The target is a GIY-YIG domain-containing protein, a member of a family best known for its nucleases. The antibody Fv is modelled against a site where strands and flanking helices present exposed backbone, aromatic rings and charges of both signs.

Target sequence: MGARHYYVYILASHIGGTLYIGVTNDLIRRVGEHKLKLVEGFTEKYDVVKLVYFEQFDDPENAIKREKRLKKWSRAWKIALIEKDNPGWIDLYPEIAGGGG

Starting VH and VL: VH: QVQLVESGGGVVQPGRSLRLSCAASGFTFSISWMHWVRQAPGKGLEWVAVIGLGGGNSYSVDSVKGRFTISRDNSKNTLFLQMNSLRAEDTAVYYCAKGSGISNLTLRMTVWGQGTTVTVSS VL: QSVLTQPPSVSAAPGQKVTISCSGSSSNVNLVFVSWYQQLPGTAPKLLIYDVDLRRSGIPDRFSGSKSGTSTTLGITGLQTGDEADYYCGTSGSNSRGAVFGGGTKLTVL

Predicted structure:
């Protein structure tokens, strides 16, 4: 479990759609698992698999604190966070998972 | 070991160009936002620019807009700063820094290079 | 020039406590994501605290962050001569995609 980096991330079903917030020590693998429906639960049931936002942490305790804080934000505030740098809700996964991006 | 190494600094006349490079190692470069921060002699830190994943999103401080271009090559783990139309006030140590988010709202520069010096003088 | 205001210098004796303020208007800067950096003489900056109060792994707990109103504060207790450095706060502009640093505070340990 001891990866050096931890990630708080937001998945979406589509632009303006349902949001899911998670934390992981391996962003590429974890989002890939969501997309392949290898993770039971909310995202599998509602096709919430588009990676629209993430933040990197060096410390798991701070990542968990950030995830908890972010889950308490209103939907409007979460959307504003996503749209600051990703107004089109572009899926970031191909860029981070592929050889070219 | 996480490391950033800048290069490409030098002494140039006003109006000339320089291209700075930052070689990254020890972390997944393709999922890290990258920054340039400069510090003029005896002065404080000034953020210059940031670039997101794949190079599609970039932002810069107003004083360098239209003159400086931040870019990246993820296949070579390298960040760049193309500096055109250099002015005396651009004289500074330029630091490459690793960020931690996809938005400039979360200013967390966790790793810094040693810096490369740019001197613009006649 | 900076919309984040820091005192230019602070000083205290070894073992004492010091605070460094960072003030800005919420109309101009983001007060939720303030970070603090230490710059020892001749070195690159080092991130100490981010998001106001989240201490980076490896930073001693005598370094702390807090917020009151429009002011964010770095606290350092048990001062050591090795804490002598320049300290910068940083965050983003409220309506911009740019980042800003405060002007810096020189800490002297007497």
């Amino acid at each position: 479990m001891g990866a050096r980096h931890y990630y708080v991330y937001i998945l979406a079903s589509h632009i303006g759609g349902t949001l899911y917030i998670g934390v992981t020590n391996d962003l590429i693998r974890r989002v890939g698992e969501h997309k392949l429906k290898l993770v039971e639960g909310f995202t599998e049931k509602y096709d919430v698999v588009k990676l629209v936002y993430f933040e990197q942490f060096d410390d798991p305790e701070n990542a968990i604190k950030r995830e908890k804080r972010l889950k308490k934000w209103s939907r409007a505030w979460k959307i504003a966070l996503i749209e600051k740098d990703n107004p089109g809700w572009i899926d970031l996964y191909p860029e981070i998972a592929g050889g070219g991006g | 070991q996480v490391q950033l190494v800048e290069s490409g600094g030098g002494v140039v006349q006003p109006g000339r160009s320089l291209r700075l490079s930052c070689a990254a190692s020890g972390f997944t470069f393709s999922i890290s936002w990258m920054h340039w921060v400069r510090q003029a002699p005896g002065k404080g830190l000034e953020w210059v620019a940031v670039i997101g994943l794949g190079g599609g999103n970039s932002y810069s401080v107003d004083s360098v807009k239209g003159r400086f271009t931040i870019s990246r090559d993820n296949s070579k783990n390298t960040l760049f700063l193309q500096m055109n139309s250099l002015r005396a006030e651009d004289t500074a140590v330029y630091y490459c820094a690793k960020g931690s988010g996809i938005s400039n709202l979360t200013l967390r520069m966790t790793v810094w290079g040693q810096g490369t010096t740019v001197t613009v003088s006649s | 020039q900076s919309v984040l205001t820091q005192p230019p210098s602070v000083s205290a004796a070894p073992g004492q406590k010091v605070t460094i303020s960072c003030s800005g208007s919420s109309s101009n800067v983001n007060l939720v994501f303030v970070s603090w950096y230490q710059q020892l003489p001749g070195t690159a900056p080092k991130l100490l605290i981010y998001d106001v109060d989240l201490r980076r792994s490896g930073i001693p707990d005598r370094f702390s962050g807090s917020k009151s109103g429009t002011s964010t504060t770095l606290g350092i207790t048990g001062l050591q001569t090795g804490d002598e450095a320049d300290y910068y706060c940083g965050t983003s502009g409220s309506n911009s995609r740019g980042a800003v640093f405060g002007g810096g505070t020189k800490l002297t340990v007497l």

Numbering runs sequentially along each chain rather than by an antibody scheme. At the outset, CDR-H3 lies along the target strand from Y53 to F57 and reaches the helix bearing L81, K84 and D85, while VL mainly faces the target helix carrying N62, R66 and R69. All structures and effects on binding here are computed, not measured. Each variant is built on the best design so far, the template, and compared with it.

VH R108K, in CDR-H3, is predicted to be favorable. The arginine forms a salt bridge with target E55 and leans on F57, but sits near the like charge of target R66. Lysine keeps the bridge, trades the F57 contact for a hydrogen bond to the Q56 backbone, and avoids R66 in this model. New contacts also join VH L53 to target E95, VH T106 to E55 and VL F33 to L81. The smaller cationic head probably fits this polar spot more easily. This variant becomes the template.

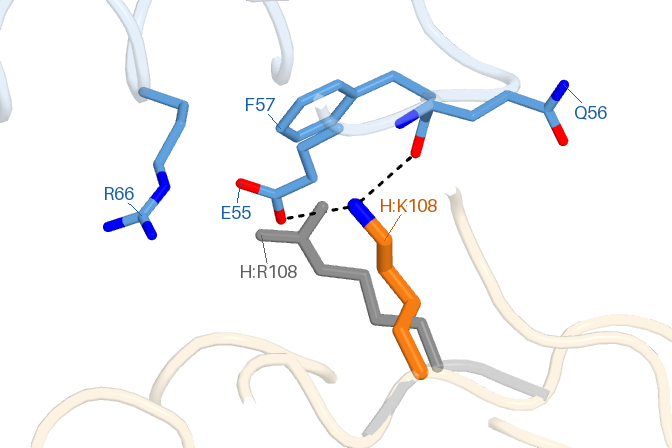
VH R108K with target E55, Q56, F57 and R66, showing the old side chain in gray, the new one in orange and target residues in blue. The close-ups each come from a single predicted structure, whose polar contacts are dashed; the discussion ignores those that don't recur across predictions.

VL L54H, in CDR-L2, comes out far worse than the template in the calculation. Leucine rests against N62 and K65 on the target helix, whereas the histidine cannot be placed reliably. An aliphatic group may suit that surface better than a polar ring, but the structure cannot settle it. Leucine stays.

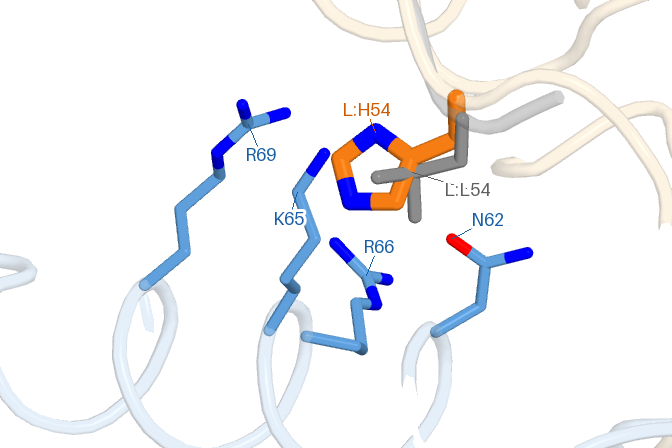
VL L54H with target N62, K65, R66 and R69.

With VL Y50D, modelled binding drops sharply. This framework tyrosine lies against target F57 and N62 and hydrogen-bonds to the latter. Aspartate makes no lasting contact, presumably lacking the reach and the aromatic face. VH K108 also loses its bond to the target Q56 backbone, and gains elsewhere do not compensate.

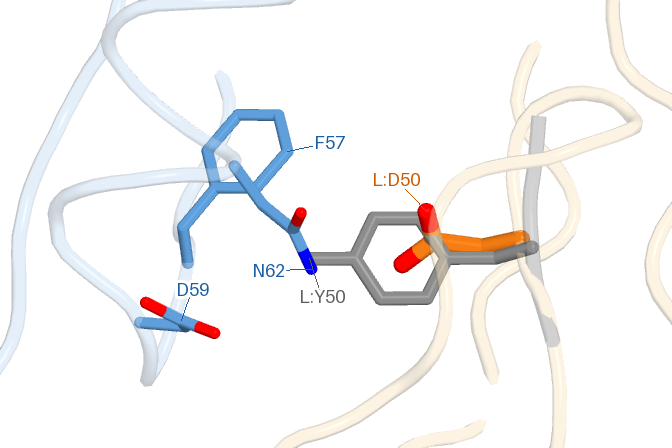
VL Y50D with target F57, D59 and N62.

VH F27D, in CDR-H1, has essentially no predicted effect. Either residue only grazes target H5, which may be why so drastic a change in chemistry matters so little. The template keeps its phenylalanine.

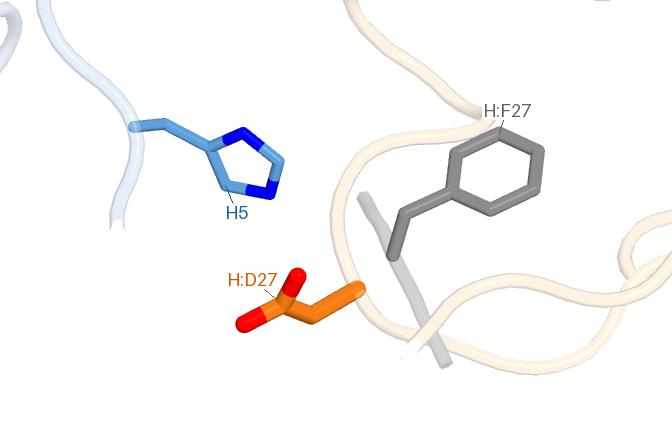
VH F27D with target H5.

VH T110D, in CDR-H3, is computed to be worse than the template. Threonine just brushes target D58, and aspartate just brushes Q56, so the contacts explain little. An added negative charge near acidic D58 is one possible cost.

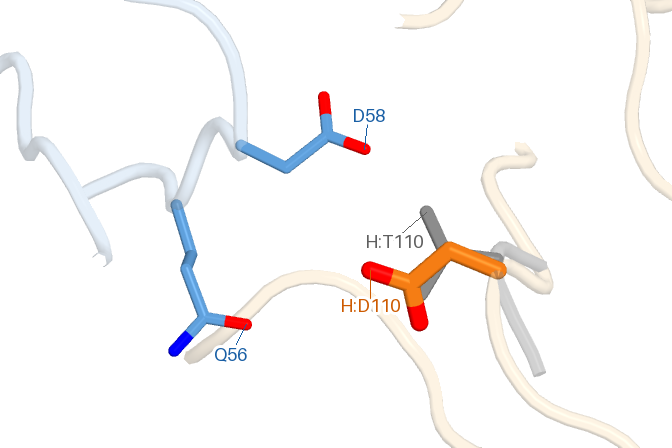
VH T110D with target Q56 and D58.

With VH L105I, binding holds steady in the model. Both isomers sit against target L81 and K84, although the neighbouring VH T106 loses contact with target E55. This CDR-H3 position appears to accept either branching pattern in an aliphatic side chain. The replacement is not carried forward.

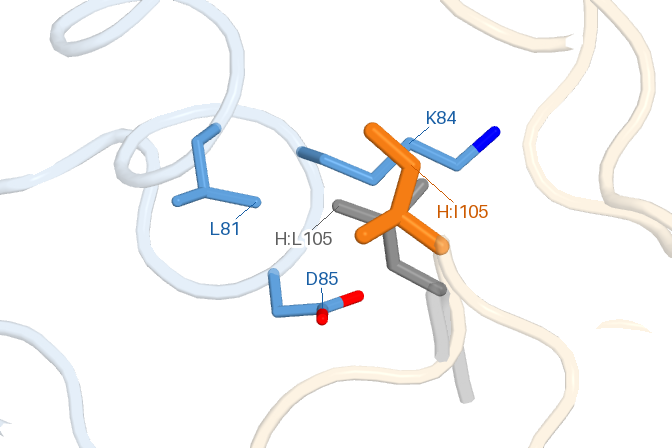
VH L105I with target L81, K84 and D85.

VH L53P, in CDR-H2, is predicted to be unfavorable. Leucine touches target F54 and E95, while proline meets I96 instead. VH I102 also loses its packing against F54, and VL G93 and S96 lose backbone hydrogen bonds to target K84, though VH N104 engages D85 more closely. Proline's constrained backbone may shift how the whole Fv sits.

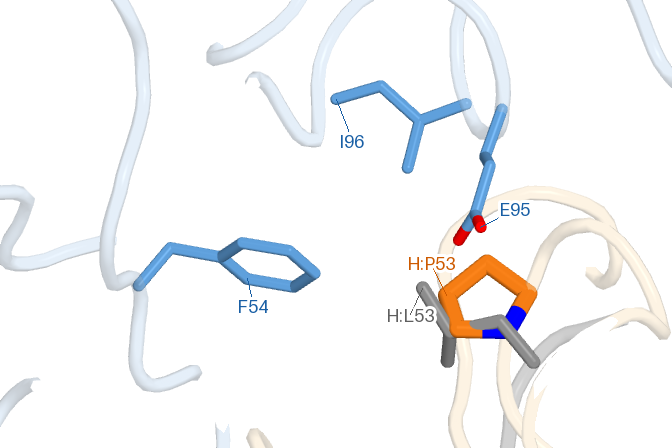
VH L53P with target F54, E95 and I96.

VH T106G, in CDR-H3, is about equivalent to the template by computation. Removing the side chain gives up its contact with target E55, and VH L53 slips off E95. Those contacts seem to contribute little in this setting, but with nothing gained, threonine remains.

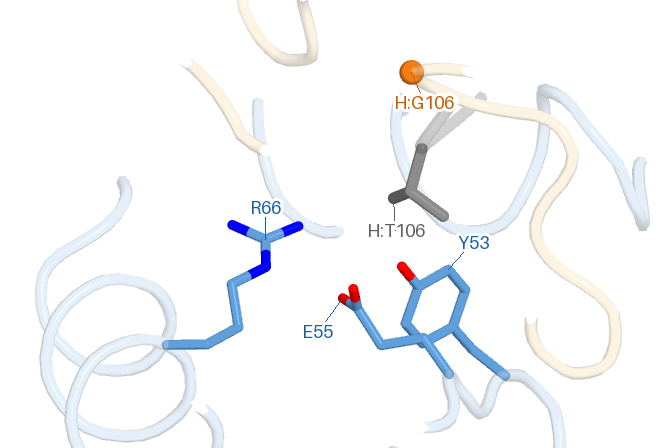
VH T106G with target Y53, E55 and R66.

With VL D53S, predicted binding falls. The CDR-L2 aspartate forms a salt bridge with target R69, which the shorter, neutral serine hardly reaches. Loss of the charge pair is the simplest reading.

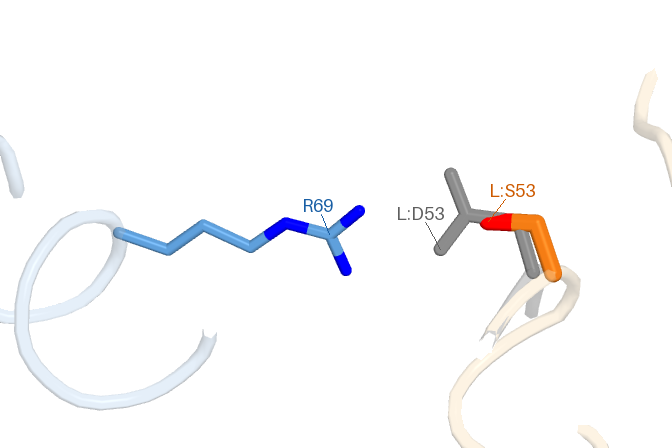
VL D53S with target R69.

VH S32F, in CDR-H1, is favorable in the model. Serine scarcely meets target Q56, whereas the phenyl ring lies against it. VH S100 and T106 also gain hydrogen bonds to target E55. In exchange, packing is lost between VH I31 and target Y7, VH L53 and E95, and VH S100 and Q56, and VH K108 now lies near R66. Covering the glutamine and tightening the network around E55 apparently outweigh those costs. The template now carries VH S32F+R108K.

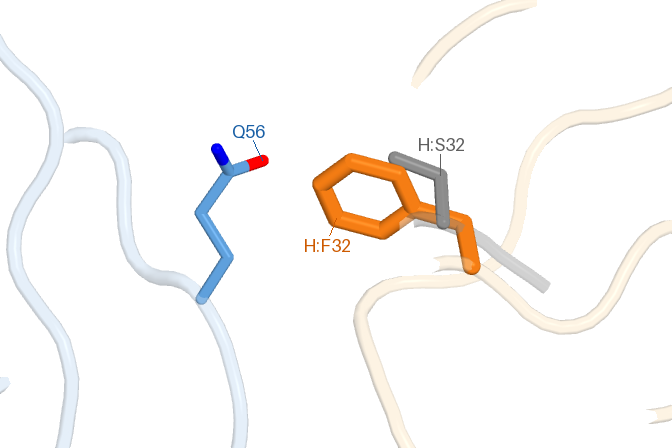
VH S32F with target Q56.

VH I31F, next door, is computed to be on a par with this template. Isoleucine contacts only target I96, while phenylalanine also reaches Y7, I28 and F54. A ring looks well matched to this hydrophobic patch, and the contacts do not explain why it brings no advantage.

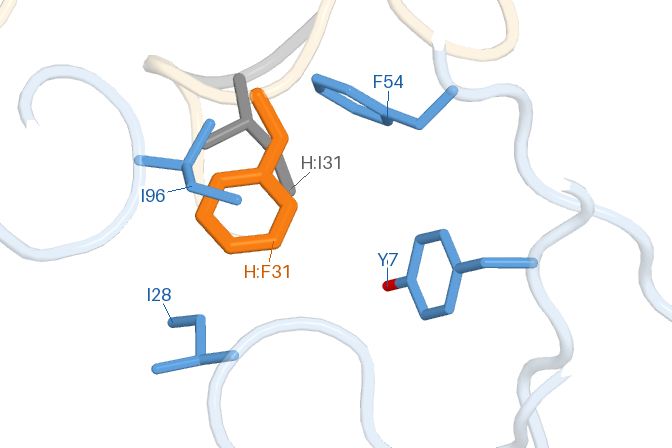
VH I31F with target Y7, I28, F54 and I96.

With VH I31M, modelled binding again stays level. The flexible methionine spreads over target Y7, F54 and I96. Wider coverage of this patch thus seems to earn little with either side chain, and isoleucine is retained.

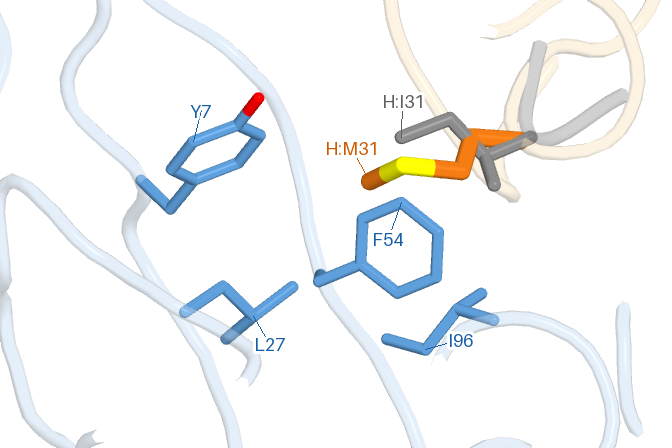
VH I31M with target Y7, L27, F54 and I96.

VL F33P, in CDR-L1, is expected to be unfavorable for binding. The ring nestles among target R66, W73 and L81, where cationic and hydrophobic neighbours suit an aromatic group. Proline holds none of them. VL N30 and L31 pick up target W77 and W73 respectively, but VH S100 loses its hydrogen bond to E55 and VH I102 its backbone pairing with F54. Both the missing ring and an altered loop could contribute.

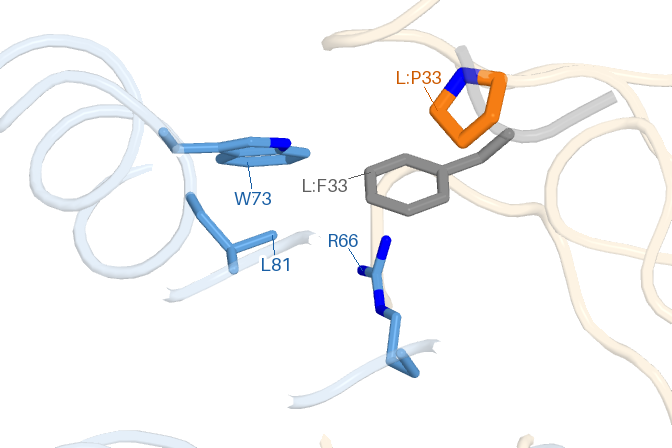
VL F33P with target R66, W73 and L81.

VH N104T, in CDR-H3, roughly matches the template in the prediction. The backbone hydrogen bond to target D85 persists, and threonine adds side-chain bonding and packing there. However, VH L53 loses contact with target F54, and VH I102 its backbone bond to that residue. Gains and losses may cancel, and asparagine stays.

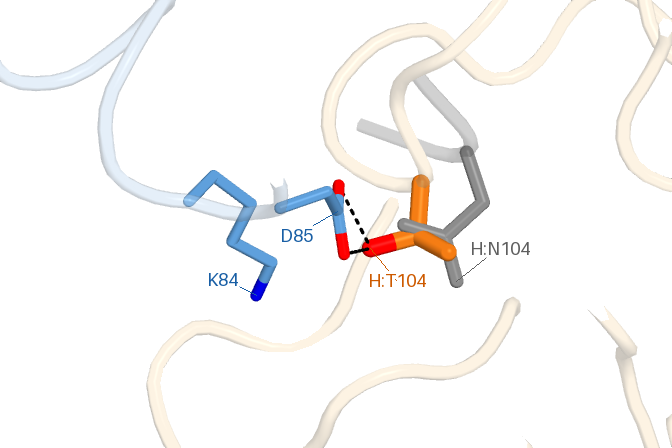
VH N104T with target K84 and D85.

With VH K108G, binding drops according to the model. Glycine forfeits the salt bridge to target E55 and the hydrogen bond to the Q56 backbone, and the bonds from VH S100 to E55 and VH I102 to F54 go too. VH L107 moves against target E55 and F57, and the like charge near R66 is gone, but neither seems to make up for the lysine.

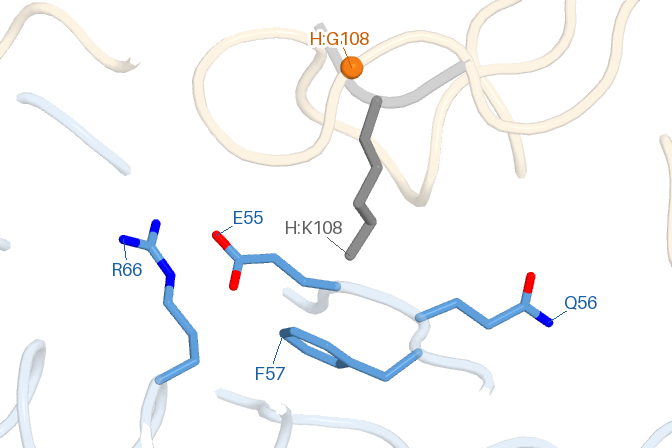
VH K108G with target E55, Q56, F57 and R66.

VH K108W is predicted to be strongly unfavorable. Tryptophan only skims target E55 and R66, replacing none of lysine's polar bonds, and VH S100 and T106 both lose their hydrogen bonds to E55. Since it fares worse than glycine, its bulk probably disturbs the loop on top of the lost charge.

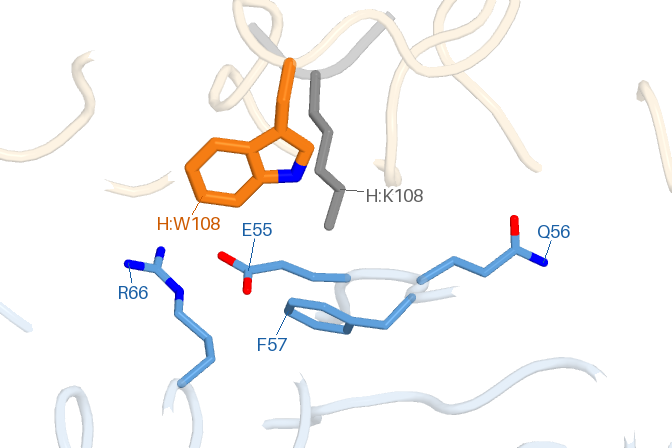
VH K108W with target E55, Q56, F57 and R66.

VL A99G, in CDR-L3, is computed to be about equal to the template. Neither residue makes a persistent contact with the target. Among the indirect shifts, VH I102 reaches target N86, VL D51 nears the like charge of E55, and VH T106 and K108 lose packing against E55. The template is unchanged.

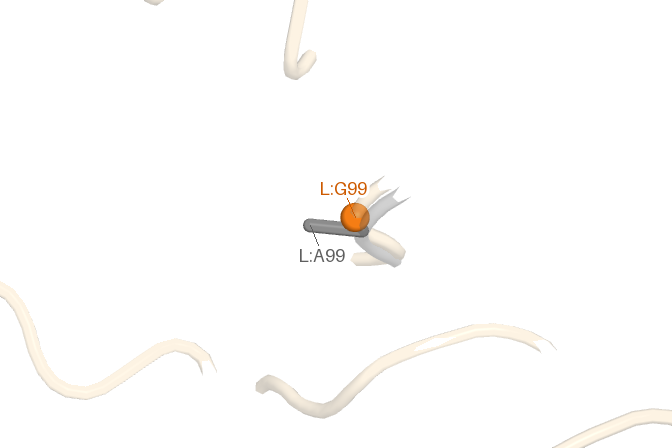
VL A99G, with no target residue close enough to be drawn.

The best design overall is VH S32F+R108K with the starting VL. It is predicted to bind far better than the start, although confidence in its modelled interface is only moderate.

Final VH and VL: VH: QVQLVESGGGVVQPGRSLRLSCAASGFTFSIFWMHWVRQAPGKGLEWVAVIGLGGGNSYSVDSVKGRFTISRDNSKNTLFLQMNSLRAEDTAVYYCAKGSGISNLTLKMTVWGQGTTVTVSS VL: QSVLTQPPSVSAAPGQKVTISCSGSSSNVNLVFVSWYQQLPGTAPKLLIYDVDLRRSGIPDRFSGSKSGTSTTLGITGLQTGDEADYYCGTSGSNSRGAVFGGGTKLTVL

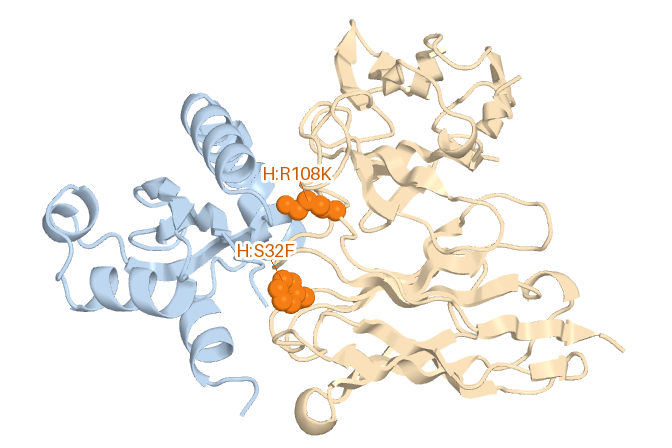
The whole final complex, with the target in pale blue, the binder in pale orange and the side chains changed by VH S32F+R108K as orange spheres.

The predictions favor a binder whose CDR-H3 pairs with the target strand, through the backbones of VH S100 and I102, and surrounds target E55 with polar partners. At VH 108 they prefer lysine to arginine, and disfavor glycine and especially tryptophan. At VH 32 they prefer a ring that covers target Q56. Along the helices, they favor aromatics at VL 33 and 50, leucine at VL 54, and an acid at VL 53 facing target R69. Leucine or isoleucine serves at VH 105, while extra contacts from VH 31 or 104 bring no predicted gain. Replacements to avoid include proline at VH 53 or VL 33, aspartate at VL 50 or VH 110, and histidine at VL 54.